# Side-chain replacements in a nanobody against a Shewanella TPR protein

The target is a TPR repeat-containing protein from Shewanella sp. HN-41.

Target sequence: MFIKSEQFFDAKLALKELCHLSPRYLTKLAHLEFLTGDSLAAVNTYNEYLSQFGEDIHAWIALANVFIRLGAIESAQIALNYVLSVEPDNKQATTLLSSLS

Starting nanobody, numbered sequentially like the target: QVQLQESGGGLVQAGGSLRLSCAASGNISSLLHSGWYRQAPGKERELVAGILRGGGTRYADSVKGRFTISRDNAKNTVYLQMNSLKPEDTAVYYCAVIILRRGETAELAMYWGQGTQVTVSS

Predicted structure:
């Protein structure tokens, strides 16, 4: 299990280059940043993605999970409440939001 | 700090139209979402229409085809054109924005207007 192995760092560099060509890779980069413990970078990368693909509910939920790890509970709640305002029957957002109160 | 000022509410006959405005002041460069929400008496607040930073729009099913959200970036103003109004549209309408703030940490912030009453008489 090599979360911060040279192979992870090589994957991050490759994904960063791919993001210059296509912003669709931003969620993959953000997820890898999250998995490797770089949660602040993951927030910034999800934000860049959402500025272009803000309709992607999955990414809003993923961002909420990053905020939860950071202890930024109000930010997680804002993201999850946005998900529920668009998709009121979203069970993942409902479950996560209830676990924060 | 962001402040939001709604205007354009009022009393209108069923079938009529209103145009709501939400003028934003402050630092909105990191804004992810602007939206109109409404709350009728005894009901929960619901998203009526939203516009994302990238321009994508979203509408509640009950208003699709009748309401149109738009944005004038030069004036930092979001509009809700409400046509074919029904008594069921009676509510307080709120403008809200979601902003990513960066500083020592990154966080989301949500700002709300004070609300404007829309009353649709039958």
């Amino acid at each position: 299990m090599f979360i911060k192995s040279e192979q992870f760092f090589d994957a991050k560099l490759a994904l960063k280059e791919l993001c210059h060509l296509s912003p669709r890779y931003l969620t993959k980069l953000a997820h890898l940043e999250f998995l490797t413990g770089d949660s602040l970078a993951a927030v910034n990368t999800y934000n860049e993605y959402l500025s272009q693909f803000g309709e992607d509910i999955h990414a809003w939920i993923a961002l909420a999970n990053v905020f939860i790890r950071l202890g930024a509970i109000e930010s997680a709640q804002i993201a999850l409440n946005y998900v529920l305002s668009v998709e009121p029957d979203n069970k993942q957002a409902t479950t996560l939001l209830s676990s924060l109160s | 700090q962001v402040q939001l000022q709604e205007s354009g509410g009022g009393l209108v006959q069923a079938g009529g139209s209103l145009r709501l405005s939400c003028a934003a002041s402050g630092n909105i460069s990191s804004l992810l979402h602007s939206g109109w929400y409404r709350q009728a008496p005894g009901k929960e607040r619901e998203l009526v229409a939203g516009i994302l930073r990238g321009g994508g729009t979203r509408y509640a099913d009950s208003v699709k085809g009748r309401f149109t959200i738009s944005r004038d970036n030069a004036k930092n103003t979001v509009y809700l054109q409400m046509n074919s109004l029904k008594p069921e549209d009676t509510a307080v309408y709120y403008c809200a924005v979601i902003i990513l703030r960066r500083g020592e940490t990154a966080e989301l912030a949500m700002y709300w207007g004070q609300g404007t009453q829309v009353t649709v008489s039958s």

All structures and binding changes described here are computed predictions, not laboratory measurements.

## Step 1: Tyrosine in place of Arg53

With tyrosine in place of the binder's Arg53, in CDR2, predicted affinity decreases sharply. Arginine rests against target Ser51, whereas the variant cannot be placed reliably. A rigid ring may fit this spot less easily than a flexible chain. Arginine stays.

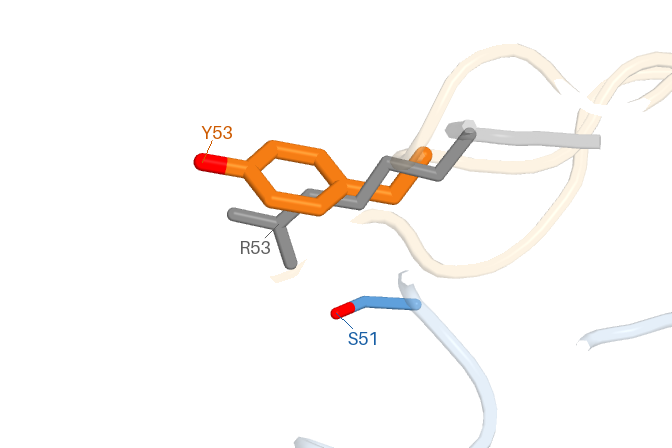
Tyrosine in place of Arg53 near target Ser51, with the old side chain gray, the new one orange and the target blue. In every panel, a dashed line is a polar contact in that particular model; the text goes by what most predictions agree on, which may be fewer bonds.

## Step 2: Phenylalanine in place of Arg58

Phenylalanine in place of Arg58, also in CDR2, ranks worse and is dropped. Arginine lies against target Val86. A hydrophobic ring might seem a good partner for valine, but the modelled complex becomes too uncertain to show what goes wrong.

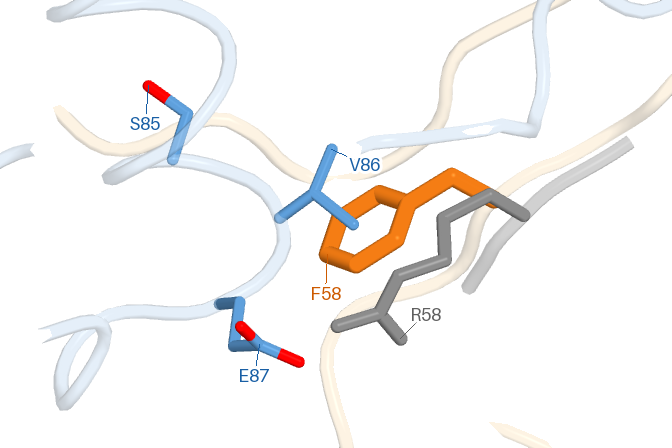
Phenylalanine in place of Arg58, with target Ser85, Val86 and Glu87.

## Step 3: Phenylalanine in place of Leu52

Phenylalanine in place of CDR2's Leu52 is predicted to be beneficial and gives a new running best. Leucine touches the target's loop at Gly54 and Glu55. The ring keeps Gly54, leaves Glu55 and reaches target Trp60 and Tyr82, plausible aromatic partners. Binder Arg58 also settles against Glu55 and hydrogen-bonds to its backbone.

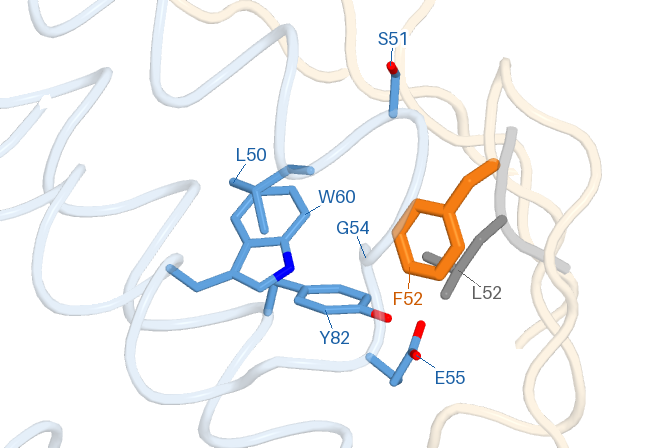
Phenylalanine in place of Leu52, with target Gly54, Glu55, Trp60 and Tyr82.

## Step 4: Isoleucine in place of Leu108

The design ranks worse with isoleucine in place of Leu108, in CDR3, so leucine stays. Leucine nestles among target Phe67, Ser75 and Ile78, with a backbone hydrogen bond to Ser75. Isoleucine keeps all this and adds Ala79, while binder Ile98 shifts from target Ile78 to Trp60. The contacts offer no clear explanation, though branching nearer the backbone may fit less comfortably.

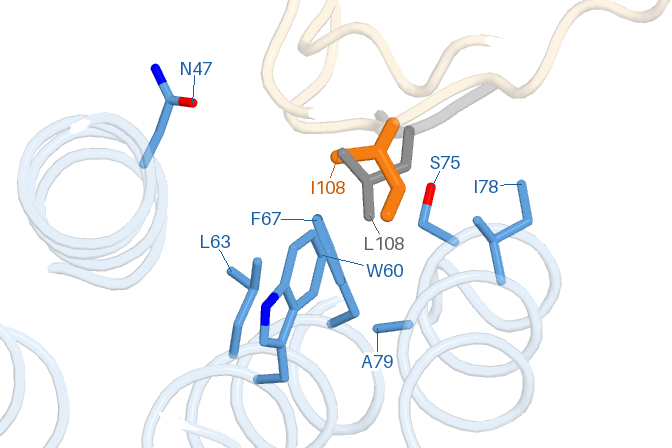
Isoleucine in place of Leu108, with target Phe67, Ser75, Ile78 and Ala79.

## Step 5: Asparagine in place of Phe52

Asparagine in place of the binder's Phe52 is predicted to be neutral, and phenylalanine is retained. The small amide keeps target Gly54 but loses Trp60 and Tyr82. Meanwhile, binder Arg53 hydrogen-bonds to target Ser51, and binder Leu32 and Ile98 reach target Asn47 and Trp60, respectively. These gains may compensate; either way, the ring appears dispensable.

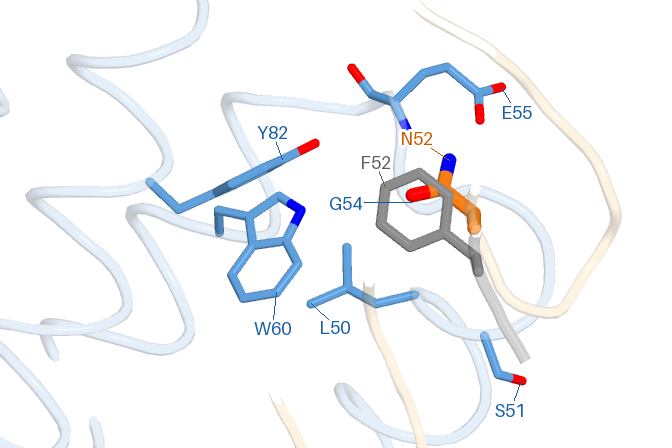
Asparagine in place of Phe52, with target Gly54, Glu55, Trp60 and Tyr82.

## Step 6: Arginine in place of Gly55

Arginine in place of CDR2's Gly55 leaves predicted affinity about level and is not adopted. Glycine only grazes target Ser51, and arginine finds no lasting partner. Binder Phe52 picks up target Glu55 as binder Arg58 releases it, which suggests that the Arg58 hydrogen bond contributes little.

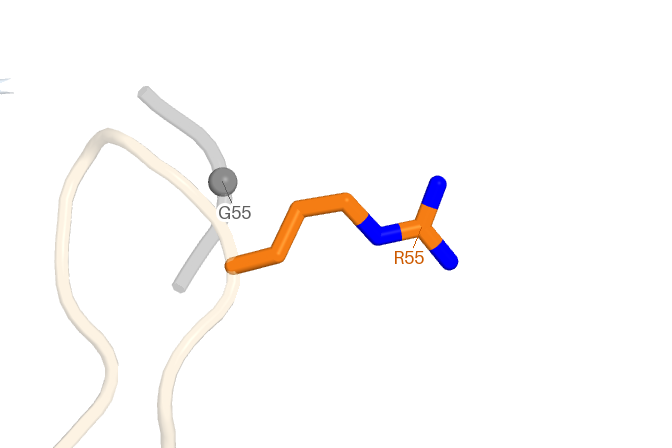
Arginine in place of Gly55, with no target residue near enough to draw.

## Step 7: Leucine in place of Arg58, serine in place of Leu108

Together, leucine in place of Arg58 and serine in place of Leu108 are predicted to be strongly deleterious, and both are discarded. No dependable binding arrangement emerges. Leucine removes the charged chain beside target Glu55 and Val86, and serine is probably too small and polar for the patch around target Phe67. Their effects cannot be separated.

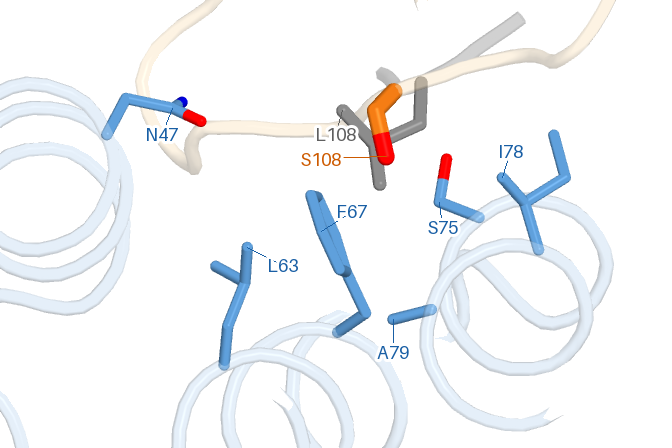
Serine in place of Leu108, laid onto the earlier design's pose, with target Phe67, Ser75, Ile78 and Ala79.

## Step 8: Proline in place of Leu100, alanine in place of Glu104

With proline in place of Leu100 and alanine in place of Glu104, both in CDR3, the design ranks about the same. Proline touches target Asn47 as leucine does, and alanine, like glutamate, merely brushes target Leu40. Such similar contacts fit the flat result, and the running best stands.

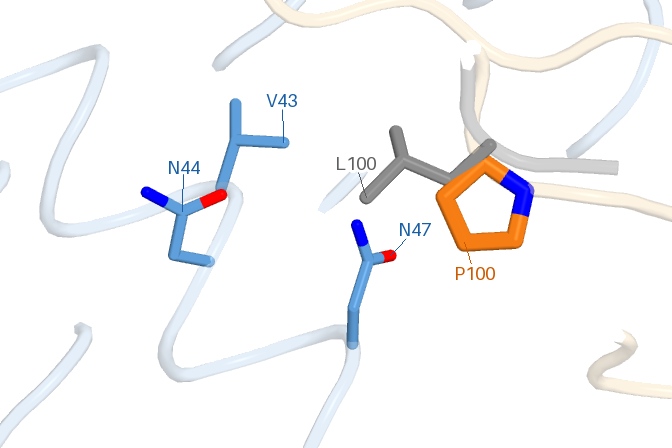
Proline in place of Leu100, with target Val43, Asn44 and Asn47.

## Step 9: Leucine in place of Ile98, histidine in place of Leu108

Predicted affinity decreases steeply with leucine in place of Ile98 and histidine in place of Leu108. In the running best, these CDR3 residues flank target Ile78, with Ile98 also against target Tyr82. The variant has no trustworthy placement. A polar ring may suit this hydrophobic surface poorly, but either replacement could be responsible, and neither is kept.

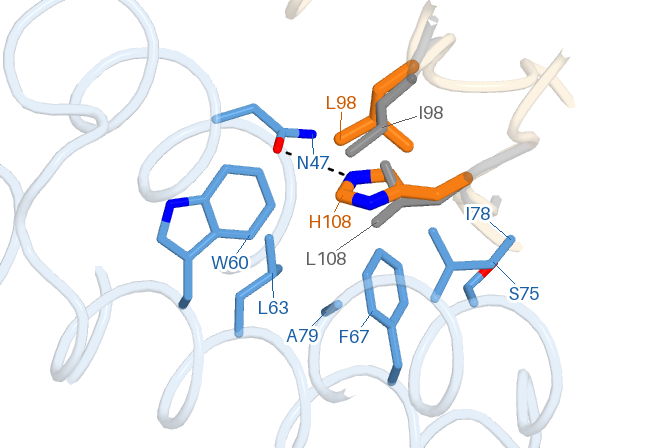
Histidine in place of Leu108 and leucine in place of Ile98, with target Trp60, Phe67, Ser75 and Ile78.

## Step 10: Valine in place of Thr105

Valine in place of CDR3's Thr105 is predicted to be neutral and is set aside. Trading a hydroxyl for a methyl turns a glancing touch on target Leu40 into real packing. However, binder Ala106 loses target Val43 and binder Arg58 loses target Glu55, perhaps offsetting the gain.

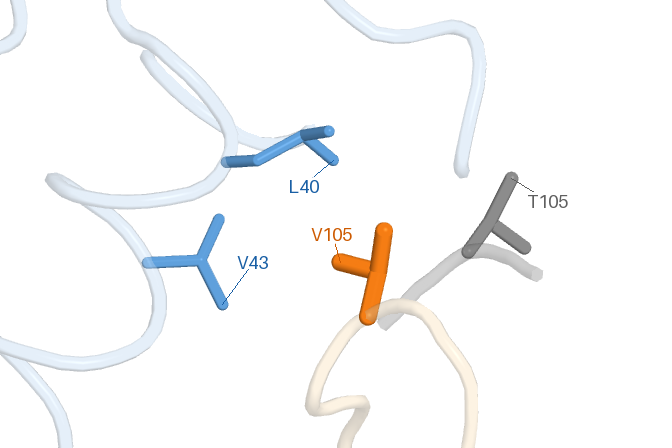
Valine in place of Thr105, with target Leu40 and Val43.

## Step 11: Valine in place of Leu108

Valine in place of the binder's Leu108 ranks far worse, and leucine remains. The model no longer docks the nanobody convincingly. Valine branches early like isoleucine and is also shorter, so the patch at target Phe67, Ser75 and Ile78 seems to need leucine's reach and shape as well as its hydrophobicity.

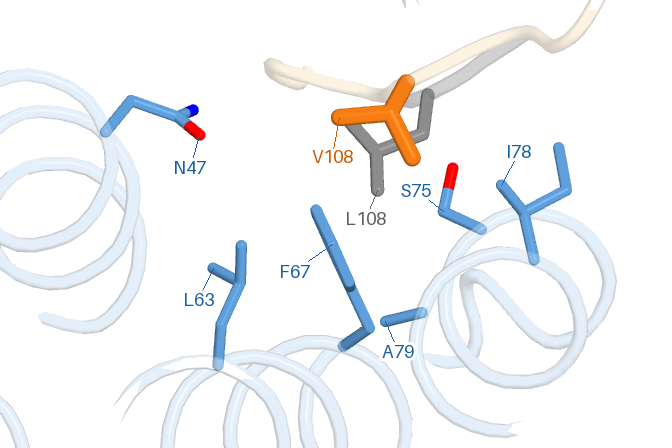
Valine in place of Leu108, with target Phe67, Ser75, Ile78 and Ala79.

## Step 12: Phenylalanine in place of Leu100

Predicted affinity increases with phenylalanine in place of CDR3's Leu100, and this becomes the running best. Leucine meets only target Asn47, while the ring extends along the same helix to Val43 and Asn44. Broader coverage is the likely benefit. Binder Arg58 again lets go of target Glu55, at no evident cost.

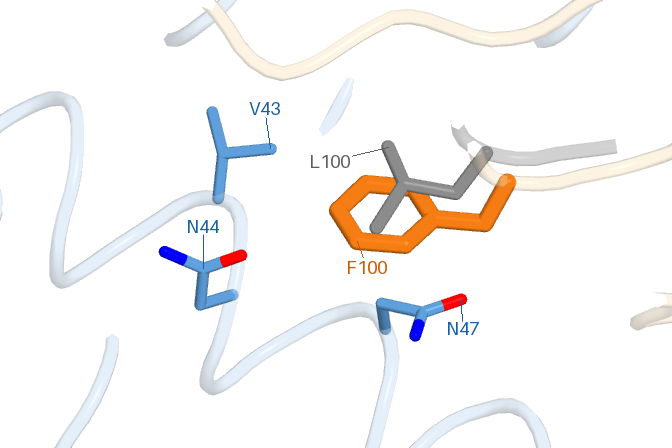
Phenylalanine in place of Leu100, with target Val43, Asn44 and Asn47.

## Step 13: Isoleucine in place of Thr105, glutamine in place of Leu108

Combining isoleucine in place of Thr105 with glutamine in place of Leu108 is predicted to be deleterious, so neither is carried forward. Isoleucine loses threonine's faint contact with target Leu40. Glutamine keeps target Phe67, Ile78 and the backbone bond to Ser75, but loses Ala79. An amide on this hydrophobic patch is a reasonable suspect, though it is not tested alone.

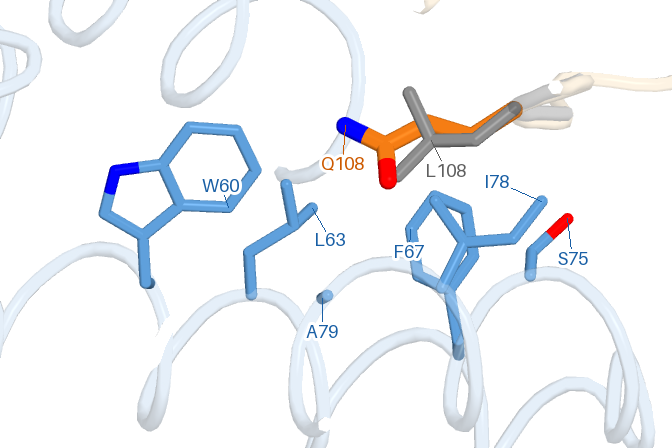
Glutamine in place of Leu108, with target Phe67, Ser75, Ile78 and Ala79.

## Step 14: Leucine in place of Gly54, valine in place of Ile98

The binder ranks far worse with leucine in place of its Gly54 and valine in place of Ile98, and both are dropped. In CDR2, leucine preserves glycine's backbone-to-backbone hydrogen bond with target Ser51 and adds packing on Ser51 and Gln52. Valine holds target Ile78 but falls short of Tyr82. Either that loss or strain from leucine's bulk could explain the result.

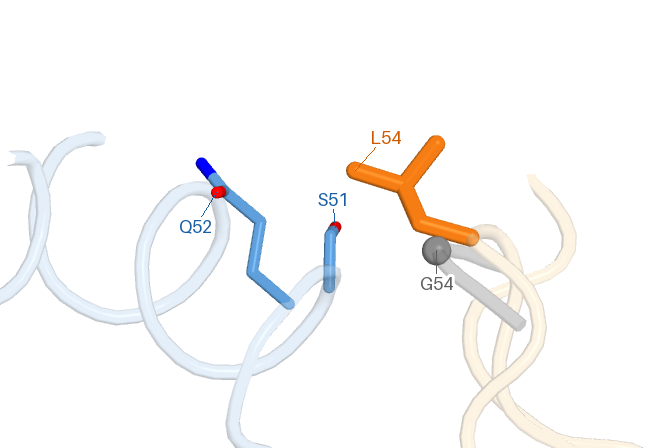
Leucine in place of binder Gly54, with target Ser51 and Gln52.

## Step 15: Serine in place of Gly56

Serine in place of CDR2's Gly56 makes little predicted difference and is not kept. Glycine has no consistent target contact, and serine only skims target Gln52 and Glu55, probably too lightly to matter.

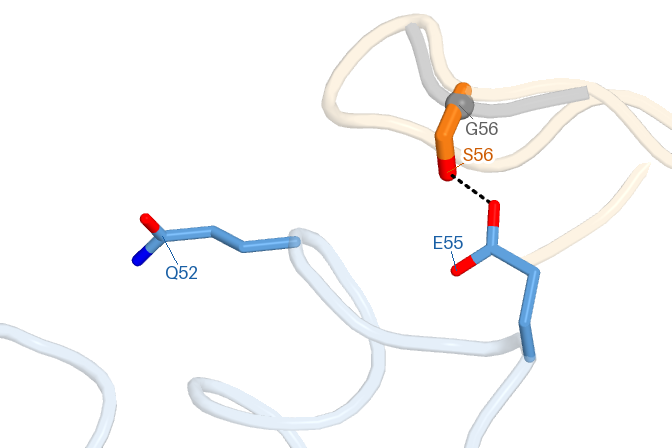
Serine in place of Gly56, with target Gln52 and Glu55.

## Step 16: Asparagine in place of Phe100

With asparagine in place of the binder's Phe100, predicted affinity decreases, so the ring stays. Asparagine keeps target Asn47 but gives up Val43 and Asn44, and Leu32 in the binder's CDR1 loses target Leu50 and Trp60. This supports the idea that a broad side chain helps here.

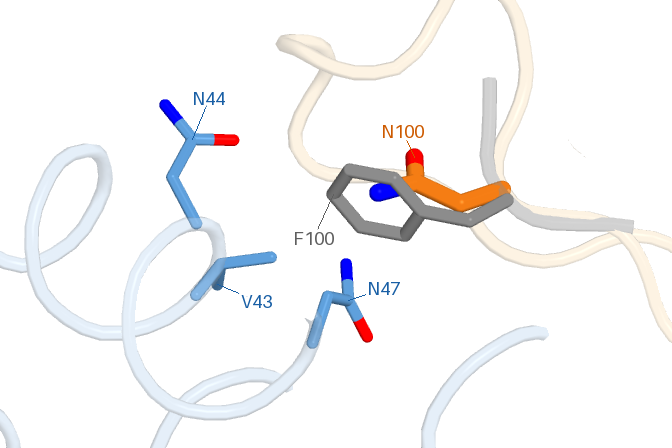
Asparagine in place of Phe100, with target Val43, Asn44 and Asn47.

## Step 17: Serine in place of Gly54, glutamine in place of Met110

Serine in place of the binder's Gly54, together with glutamine in place of Met110, ranks better and becomes the running best. Serine gives up the backbone bond to target Ser51 and leans on Gln52. In CDR3, glutamine lies against target Ile78 as methionine does, and Ile98 gains target Trp60. That added packing may help, but neither replacement can be credited alone.

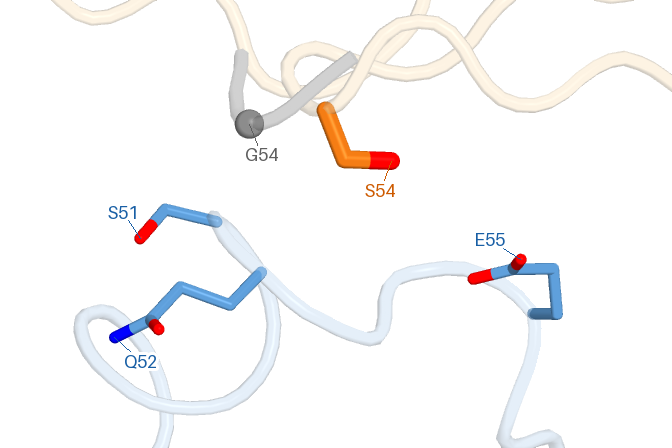
Serine in place of binder Gly54, with target Ser51, Gln52 and Glu55.

## What this target wants from a binder

The best design overall carries Phe52, Ser54, Phe100 and Gln110. It ranks far better than the start, and its interface is predicted with confidence.

Final sequence: QVQLQESGGGLVQAGGSLRLSCAASGNISSLLHSGWYRQAPGKERELVAGIFRSGGTRYADSVKGRFTISRDNAKNTVYLQMNSLKPEDTAVYYCAVIIFRRGETAELAQYWGQGTQVTVSS

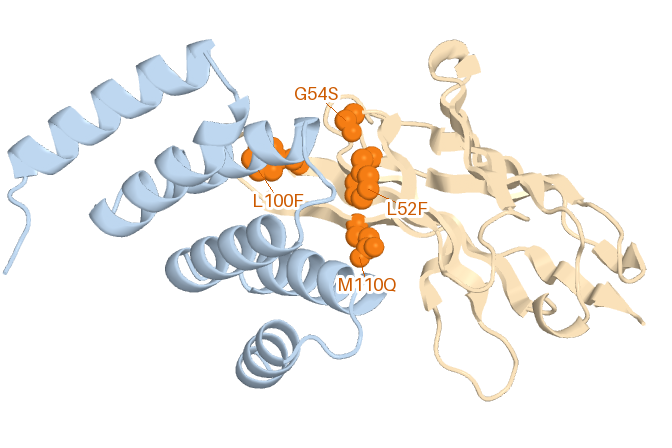
The final complex, with the target pale blue, the binder pale orange and side chains that differ from the start as orange spheres.

The predictions favor hydrophobic CDR3 side chains fitted to the target's helices. Binder position 108 prefers leucine against target Phe67, Ser75, Ile78 and Ala79; every design that changes it ranks worse. Position 100 favors a broad ring over target Val43, Asn44 and Asn47. Ile98, across target Trp60, Ile78 and Tyr82, is worth keeping, although it is only ever replaced alongside another residue. Binder Leu32, His33 and Leu47 rest on target Trp60, Tyr82 and Ser85, respectively, but are untested.

In CDR2, the predictions favor arginine at 53 and 58, against target Ser51 and Val86, and phenylalanine or asparagine over leucine at 52. Ser54 and Gln110 are supported only as a pair. Changes at binder positions 55, 56, 104 and 105 bring no predicted gain.

The replacements predicted to be best avoided are tyrosine at 53, phenylalanine at 58, asparagine at 100, and isoleucine or valine at 108, where polar side chains are also suspect.